# Side-chain preferences of an antibody modelled against a Spo0A-like protein

The target, a sporulation initiation factor Spo0A-like protein from Frisingicoccus, possibly a single domain of it: MMSTLELKIREILLQARISKAYKGYPFLEYAIYLVIENESRLCHIYNEVYVKVAEHFGVAPTAVEKNLRTLRDAFWQNSGYEYFKEQCGVILYNRPFPREIIEILAEQVEKEMRKEQQ

The starting antibody Fv: VH: EVQLQQSGPELEKPGASVKISCMASGYTSTNDIINWVKQSNGKSLEWIGNINMDTDYPRYNQKFKDKATLTVDKSSSTAYMQLKSLTSEDSAVYYCARTVFIGIPLKVIEYWGQGTSVTVSS VL: DIVMTQSPATLSVTPGDRVSLSCRASQSIGNHLHWYQQKSHESPRLLIKYASESVIPSRFSGSGSGSDFTLSINSVEPEDVGVYYCQNDYTPPYTFGSGTKLEIK

This is the structural model for those sequences.
């Protein structure tokens, strides 16, 4: 059974048109969870997010980074930035770093969860 | 249902090497992680490391980095642990155990093999 | 490495007793703590995941968070004889406690 947080993360990723077919999809889900758990992890993204994702899934940290970059490229090509503009109020002028995607989506998940609690 | 079947008991001399197998049967996912655990004196449990069956990526407890080598054979769904330069301190029961993913963020070691006894004679 | 300290090392009880086993982590691990039971000549068996989630509804319950955790057995039965281990799942290495041996008087 999926948690309310897990369901919200998946809902947000679907709305952003981020496909489950990418190897980076579960990495992004977990990265968003880690940032929601502790936002300060964004200050040390490699050691506090990518390494922890790698530990969780039993993969190399460089594989996490590579697959998140692939997902970032697909996001940019598939107009996921329209979701950020329209639903998150964030305008992206350049192709984002994966950290920026993680940050924006984590904030959106938290906003949506607070709104539903009201 | 998933079962882990380990190879049988080993009796070895100091300085030898041994390779223990752990065969998974039943359904296995594409992100299946096998852990190895040493049990000394019938009580002390130590996590040796784990390996992802899909990616072949091993991770080691630093204590065991120079003792154990973890490998996999995807075609037979079998994980291996090789112990080298055996001493009497390596005499123990060794378990393989599967990590179960129960949702984000949750995982836990749940399914255990039956154990493999390694005895290093003096 | 996170050190997991269990107490007591041995607990001798009478059937029907309610008992508590302690586990302390050397640093906060949130709720990333699991409990295992190992009966004589058997592999470890998962009892409690994430500090308090029972795998099977039973006489076993877990509590605690951060660095102090407790496994409670509501009414001990002879079949509960064995060794109980806590395990850190917060960060590798995923260390185990030294175990608490449960015996019947």

Antibody residues carry the prefix H: (heavy) or L: (light) and are numbered sequentially along each chain; target residues have no prefix. The site has two parts. One is a helix ending in A54, E55, H56 and F57, with the loop from G58 to A60 that follows it. The other is a helical face formed by E6, E29, Y30 and Y33, which meets the tip of CDR-H3.

All structures and effects on binding described here come from computation, and none is measured. Each variant is built on the running best and compared with it.

## The heavy chain around F57

H:T55->A shortens a CDR-H2 residue that only grazes G58 and V59. Predicted binding is improved, and the mutation is carried forward. Alanine makes the same faint contacts, so they do not explain the gain. A smaller side chain may simply sit more easily beside the target loop.

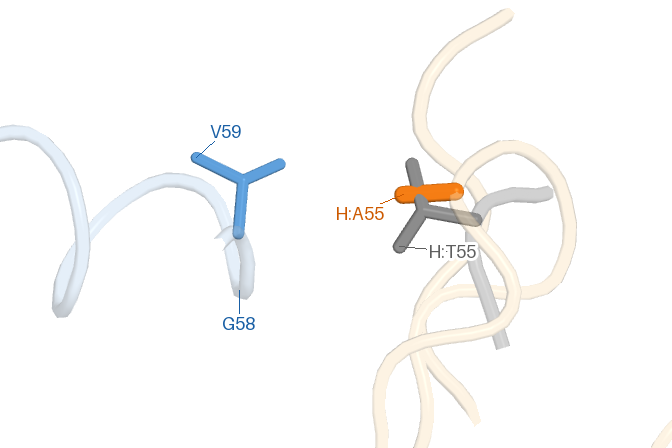
H:T55->A beside G58 and V59, with the old side chain gray, the new one orange and target residues blue. Each close-up shows one of several predicted models, with close polar atoms joined by dashes; the description keeps to bonds found in a majority of the models.

H:N52->D alters a CDR-H2 asparagine that hydrogen-bonds to the backbone of F57 and rests against G58. The variant ranks far lower, and the complex can no longer be modelled with confidence. Aspartate has nearly the same shape but lacks the amide NH2. If asparagine donates its bond to a backbone carbonyl, the mutation puts a negative charge where a donor is needed.

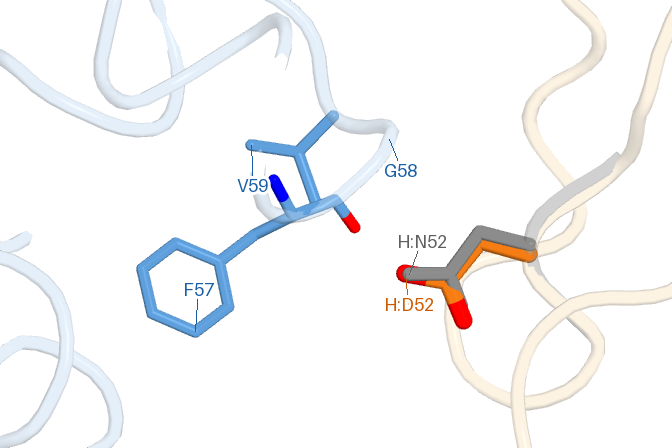
H:N52->D, laid onto the earlier design's pose, with F57, G58 and V59.

In CDR-H1, H:I33->Y replaces an aliphatic side chain that packs against F57. The modelled interface deteriorates sharply, and no reliable binding arrangement emerges. The long, rigid ring of tyrosine is probably too bulky for the space next to F57.

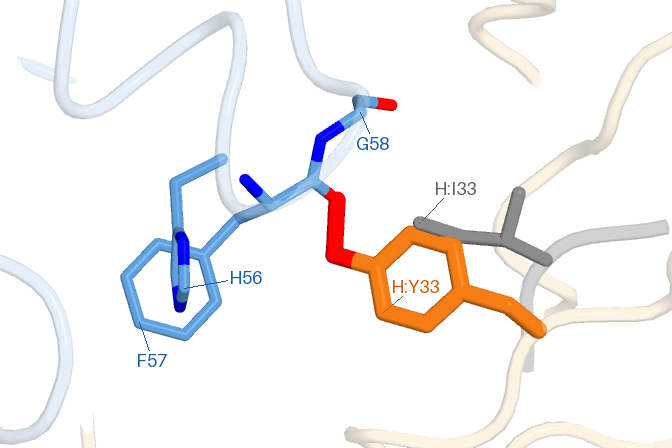
H:I33->Y with H56, F57 and G58.

Nearby, H:N31->M changes a residue that just brushes F57. Predicted binding is essentially unchanged, and the mutation is not kept. Methionine reaches P26 and lies against F57, but this extra nonpolar contact apparently adds little on balance.

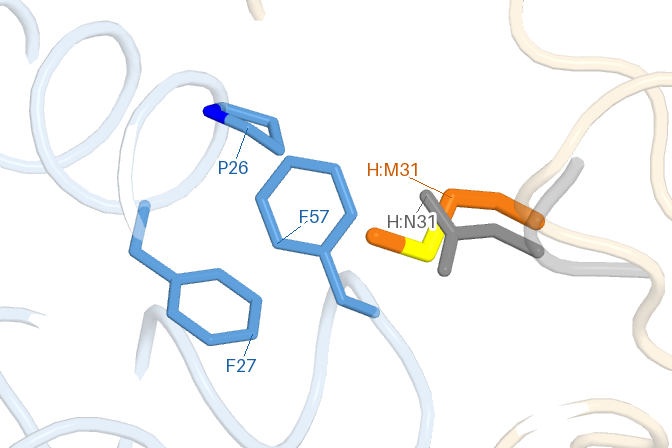
H:N31->M with P26, F27 and F57.

The next variant combines H:R59->N in CDR-H2 with H:K107->T in CDR-H3. The arginine lies against E55 and the lysine against H56. The pair scores far below the running best and leaves the antibody's placement uncertain. Both mutations shorten a long side chain and remove a positive charge near the acidic E55. Lost reach and lost charge are both plausible causes, and the two mutations cannot be judged separately.

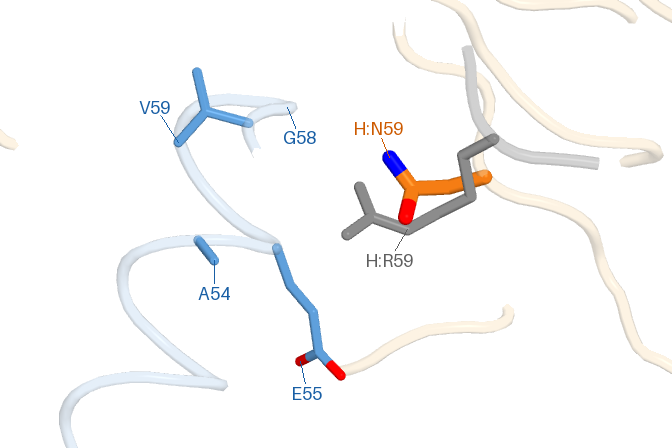
H:R59->N with A54, E55, G58 and V59.

H:N52->M is paired with H:G103->D, changing the asparagine bonded to the F57 backbone and a CDR-H3 glycine that lightly touches E6. This variant is predicted to bind much worse, with no dependable model of the complex. Methionine cannot reproduce the amide's hydrogen bond, and aspartate may be repelled by E6. Either could be responsible.

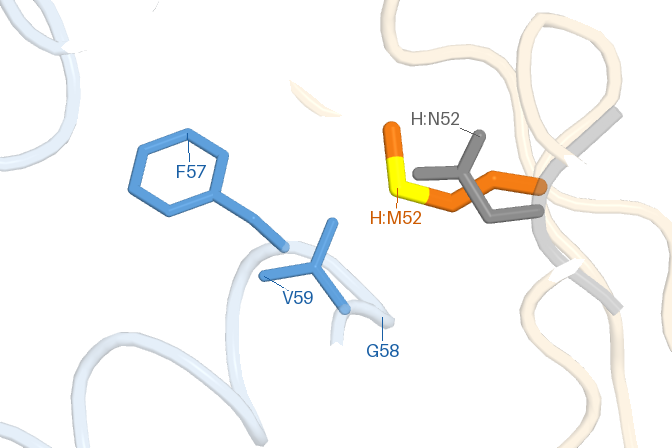
H:N52->M, laid onto the earlier design's pose, with F57, G58 and V59.

H:I33->M offers another replacement for the isoleucine packed against F57. It ranks level with the running best, which retains isoleucine. Methionine makes only glancing contacts with H56, F57 and G58. Taken with the tyrosine result, this suggests that the position tolerates a flexible aliphatic chain, even loosely packed, far better than a large ring.

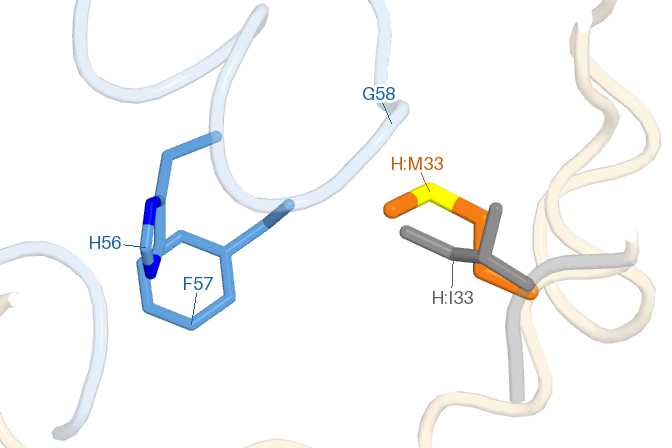
H:I33->M with H56, F57 and G58.

## The tip of CDR-H3

H:I104->L rearranges the side chain that sits against E6, E29, Y30 and Y33. The modelled interface improves, and this variant becomes the running best. Leucine touches the same residues, and its backbone hydrogen-bonds to E6. Isoleucine also makes that bond in the starting design, so shape is the likelier explanation: leucine branches farther from the backbone and may fit the helical face better.

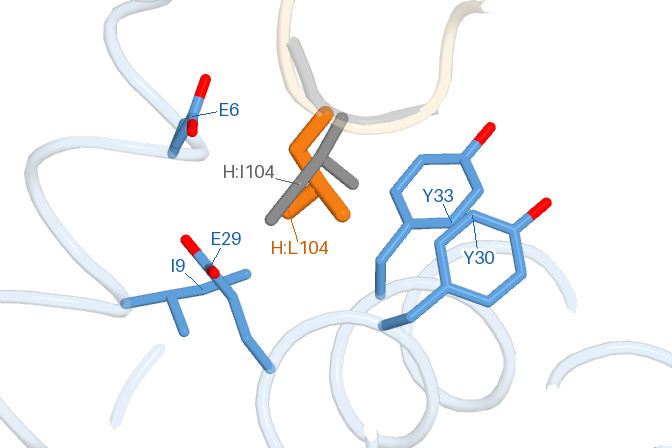
H:I104->L with E6, I9, E29, Y30 and Y33.

H:G103->S and H:L104->I are then made together, at the glycine that grazes E6 and the leucine on the helical face. Predicted binding is reduced, so neither is kept. Serine lightly touches M1 and E6, while isoleucine retains leucine's packing partners and the backbone bond. The loss is consistent with undoing the previous gain, although this pair cannot exclude a cost from serine.

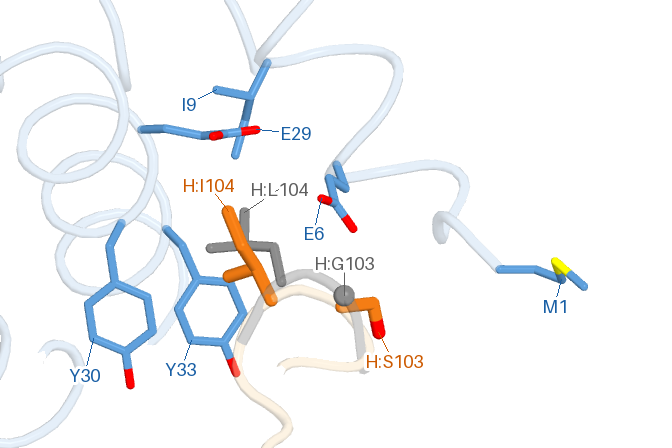
H:L104->I and H:G103->S with M1, E6, I9, E29, Y30 and Y33.

## The helix end and loop from E55 to V59

In CDR-L3, L:P92->L replaces a proline that lies against E55. The variant scores about the same as the running best and is set aside. Leucine also packs against E55, while a hydrogen bond from L:Y94 to that glutamate disappears. Neither the proline ring nor that bond seems essential here.

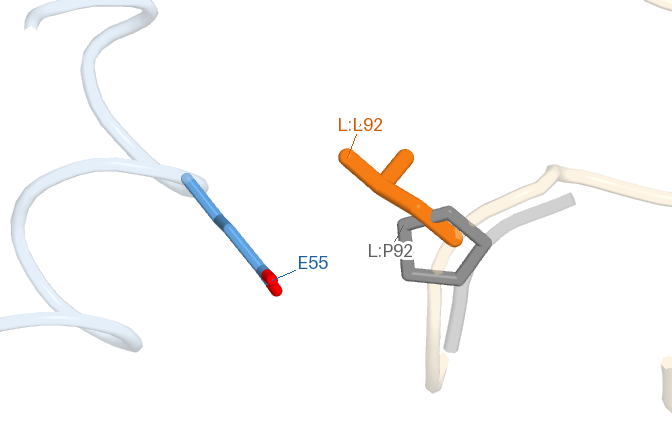
L:P92->L with E55.

H:N31->F puts an aromatic ring in place of the asparagine that skims F57. The ranking hardly moves, and the running best stands. Phenylalanine packs against P26, F27 and F57, a chemically suitable nonpolar patch. As with methionine, however, more contact here brings no clear predicted gain by itself.

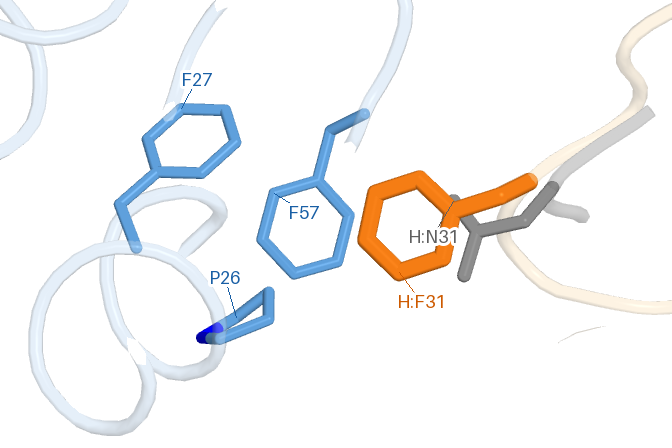
H:N31->F with P26, F27 and F57.

H:F101->R is combined with L:Y94->F. The CDR-H3 phenylalanine packs against H56 and F57, and the CDR-L3 tyrosine hydrogen-bonds to E55. Predicted binding is greatly reduced. Arginine still contacts H56 and F57, but L:F94, lacking a hydroxyl, only brushes E55. H:R59 also loses its hydrogen bonds to the backbone of A54 and V59, so the disturbance spreads beyond the mutated sites.

The L:Y94 bond was lost without penalty in the L:P92->L variant, which casts suspicion on placing a charged arginine against the target's rings. Neither mutation is tested alone, however.

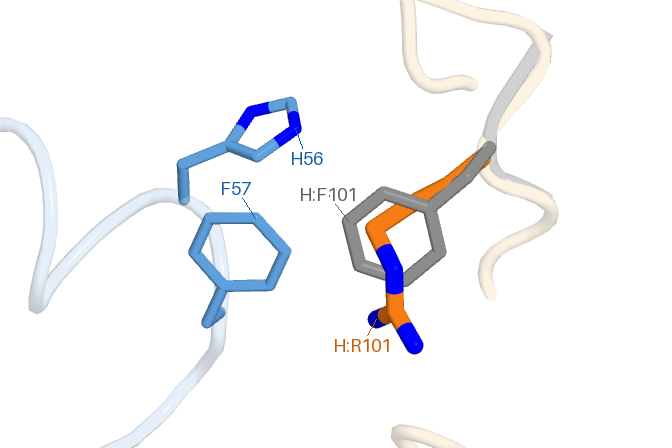
H:F101->R with H56 and F57.

H:N52->Q lengthens by one methylene the side chain that bonds to the F57 backbone and contacts G58. The variant ranks far below the running best, and its binding arrangement cannot be predicted reliably. Glutamine keeps the amide but probably carries it out of position. Together with the aspartate result, this implies that the site needs both the chemistry and the length of asparagine.

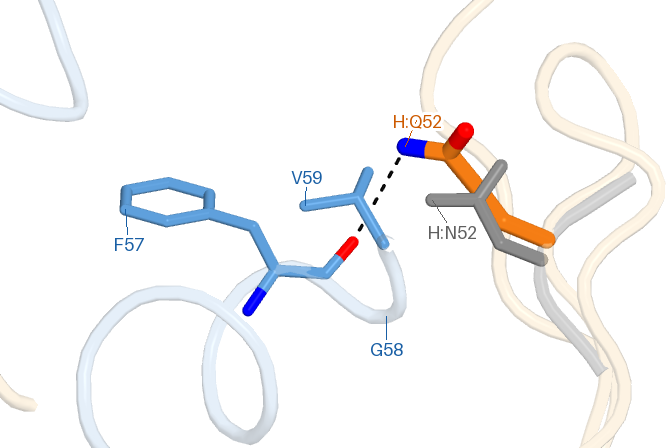
H:N52->Q with F57, G58 and V59.

## CDR-H3 on the helical face, and CDR-H1

H:N31->F is now combined with H:L104->F. The asparagine has only slight contact with F57, whereas the leucine packs against E6, E29, Y30 and Y33 and bonds to E6 through its backbone. This variant is predicted to bind better, and both mutations enter the running best.

H:F31 lies against P26, F27, F57 and V59. H:F104 loses the backbone bond but keeps leucine's packing partners and also reaches I9. Since H:N31->F alone was neutral, the gain probably comes from the larger ring filling the helical face, although the two mutations may cooperate.

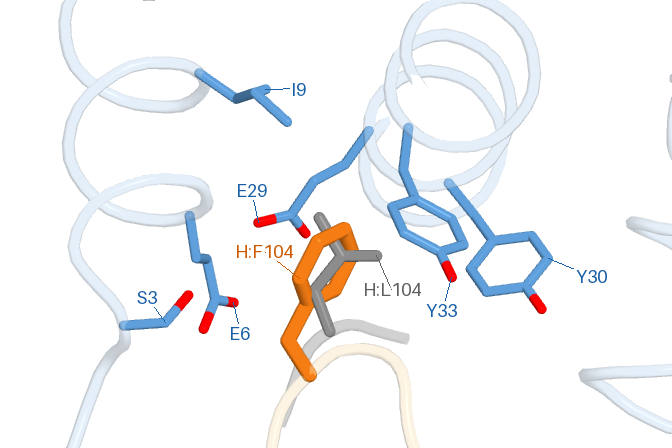
H:L104->F with S3, E6, I9, E29, Y30 and Y33.

H:F104->I replaces only that ring, which rests against E6, I9, E29, Y30 and Y33. The modelled interface deteriorates, so phenylalanine stays. Isoleucine restores the backbone bond to E6 but no longer packs against I9. With H:F31 present in both designs, the difference belongs to H:104, where filling the space appears to matter more than the hydrogen bond.

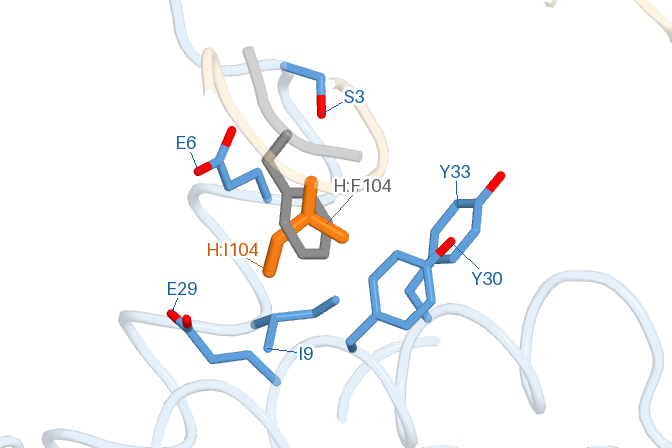
H:F104->I with S3, E6, I9, E29, Y30 and Y33.

H:G103->S is next made alone, at a glycine that now has no persistent contact with the target. Predicted binding is about the same, and glycine is retained. Serine makes no lasting contact either. Its neutrality here supports the inference that isoleucine caused the loss in the earlier pair, although the neighbouring residue now differs.

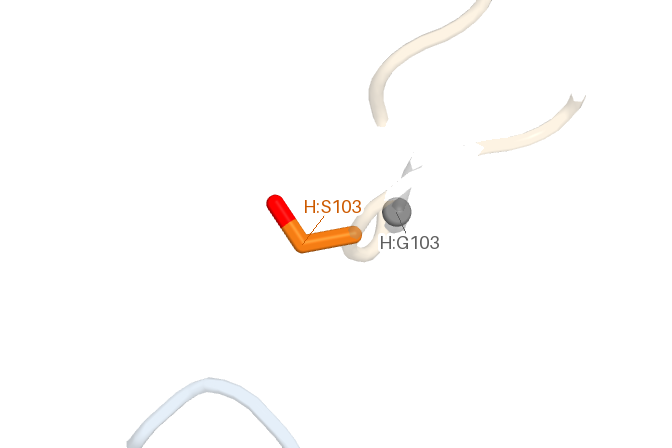
H:G103->S, with no target residue close enough to be drawn.

H:L106->R introduces a charge at a CDR-H3 position that lacks any consistent target contact. The variant ranks alongside the running best and is not adopted. Arginine merely grazes H56, and probably remains too peripheral to matter.

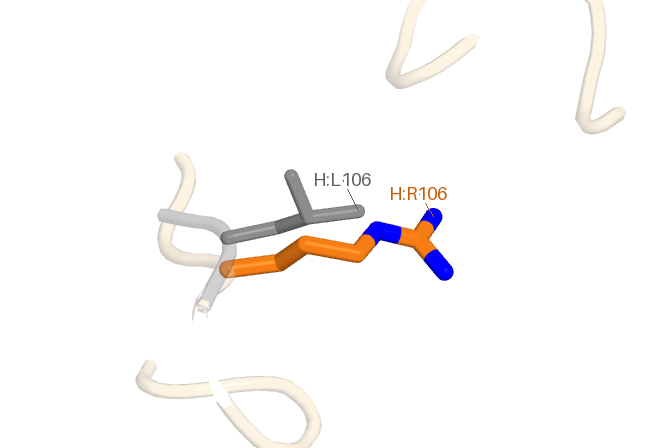
H:L106->R, with no target residue close enough to be drawn.

## What the target wants from a binder

The best design overall carries H:N31->F, H:T55->A and H:I104->F. It ranks far above the starting antibody, and its interface is predicted with confidence.

Its sequence: VH: EVQLQQSGPELEKPGASVKISCMASGYTSTFDIINWVKQSNGKSLEWIGNINMDADYPRYNQKFKDKATLTVDKSSSTAYMQLKSLTSEDSAVYYCARTVFIGFPLKVIEYWGQGTSVTVSS VL: DIVMTQSPATLSVTPGDRVSLSCRASQSIGNHLHWYQQKSHESPRLLIKYASESVIPSRFSGSGSGSDFTLSINSVEPEDVGVYYCQNDYTPPYTFGSGTKLEIK

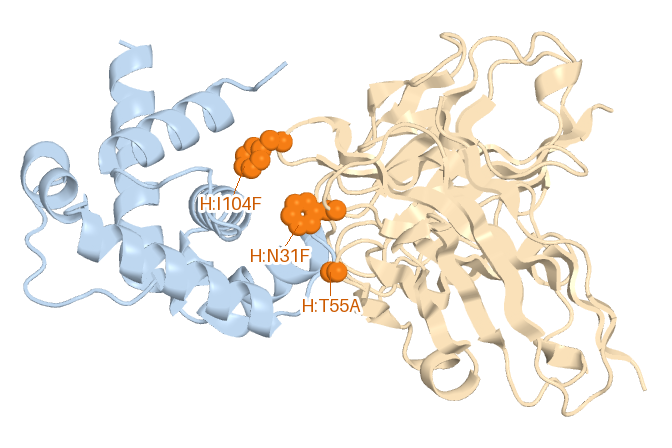
The whole final complex, with the target pale blue, the antibody pale orange and the side chains that differ from the start as orange spheres.

On the helical face of E6, I9, E29, Y30 and Y33, the predictions favor a large hydrophobic side chain at H:104. Both leucine and phenylalanine rank above isoleucine, and phenylalanine appears best. The neighbouring H:P105 packs against Y30 and Y33 but is never varied.

Around F57, the predictions favor a precise fit: asparagine at H:52, which in the final design bonds to the backbone of F57 and G58, an aliphatic residue at H:33, and alanine over threonine at H:55. Phenylalanine at H:31 covers the P26 and F27 patch, but shows no benefit alone. H:Y57, untested, lies against V59 and A60.

Along A54 to H56, the models support keeping the long, basic H:R59 and H:K107 and the aromatic H:F101, though the evidence for each comes only from paired mutations. H:106 and L:92 tolerate the substitutions tried, as H:103 tolerates serine, without predicted gain.

The predictions argue against changing the charge or length of H:N52, placing a bulky ring at H:33, shortening both basic residues, or combining H:F101->R with L:Y94->F.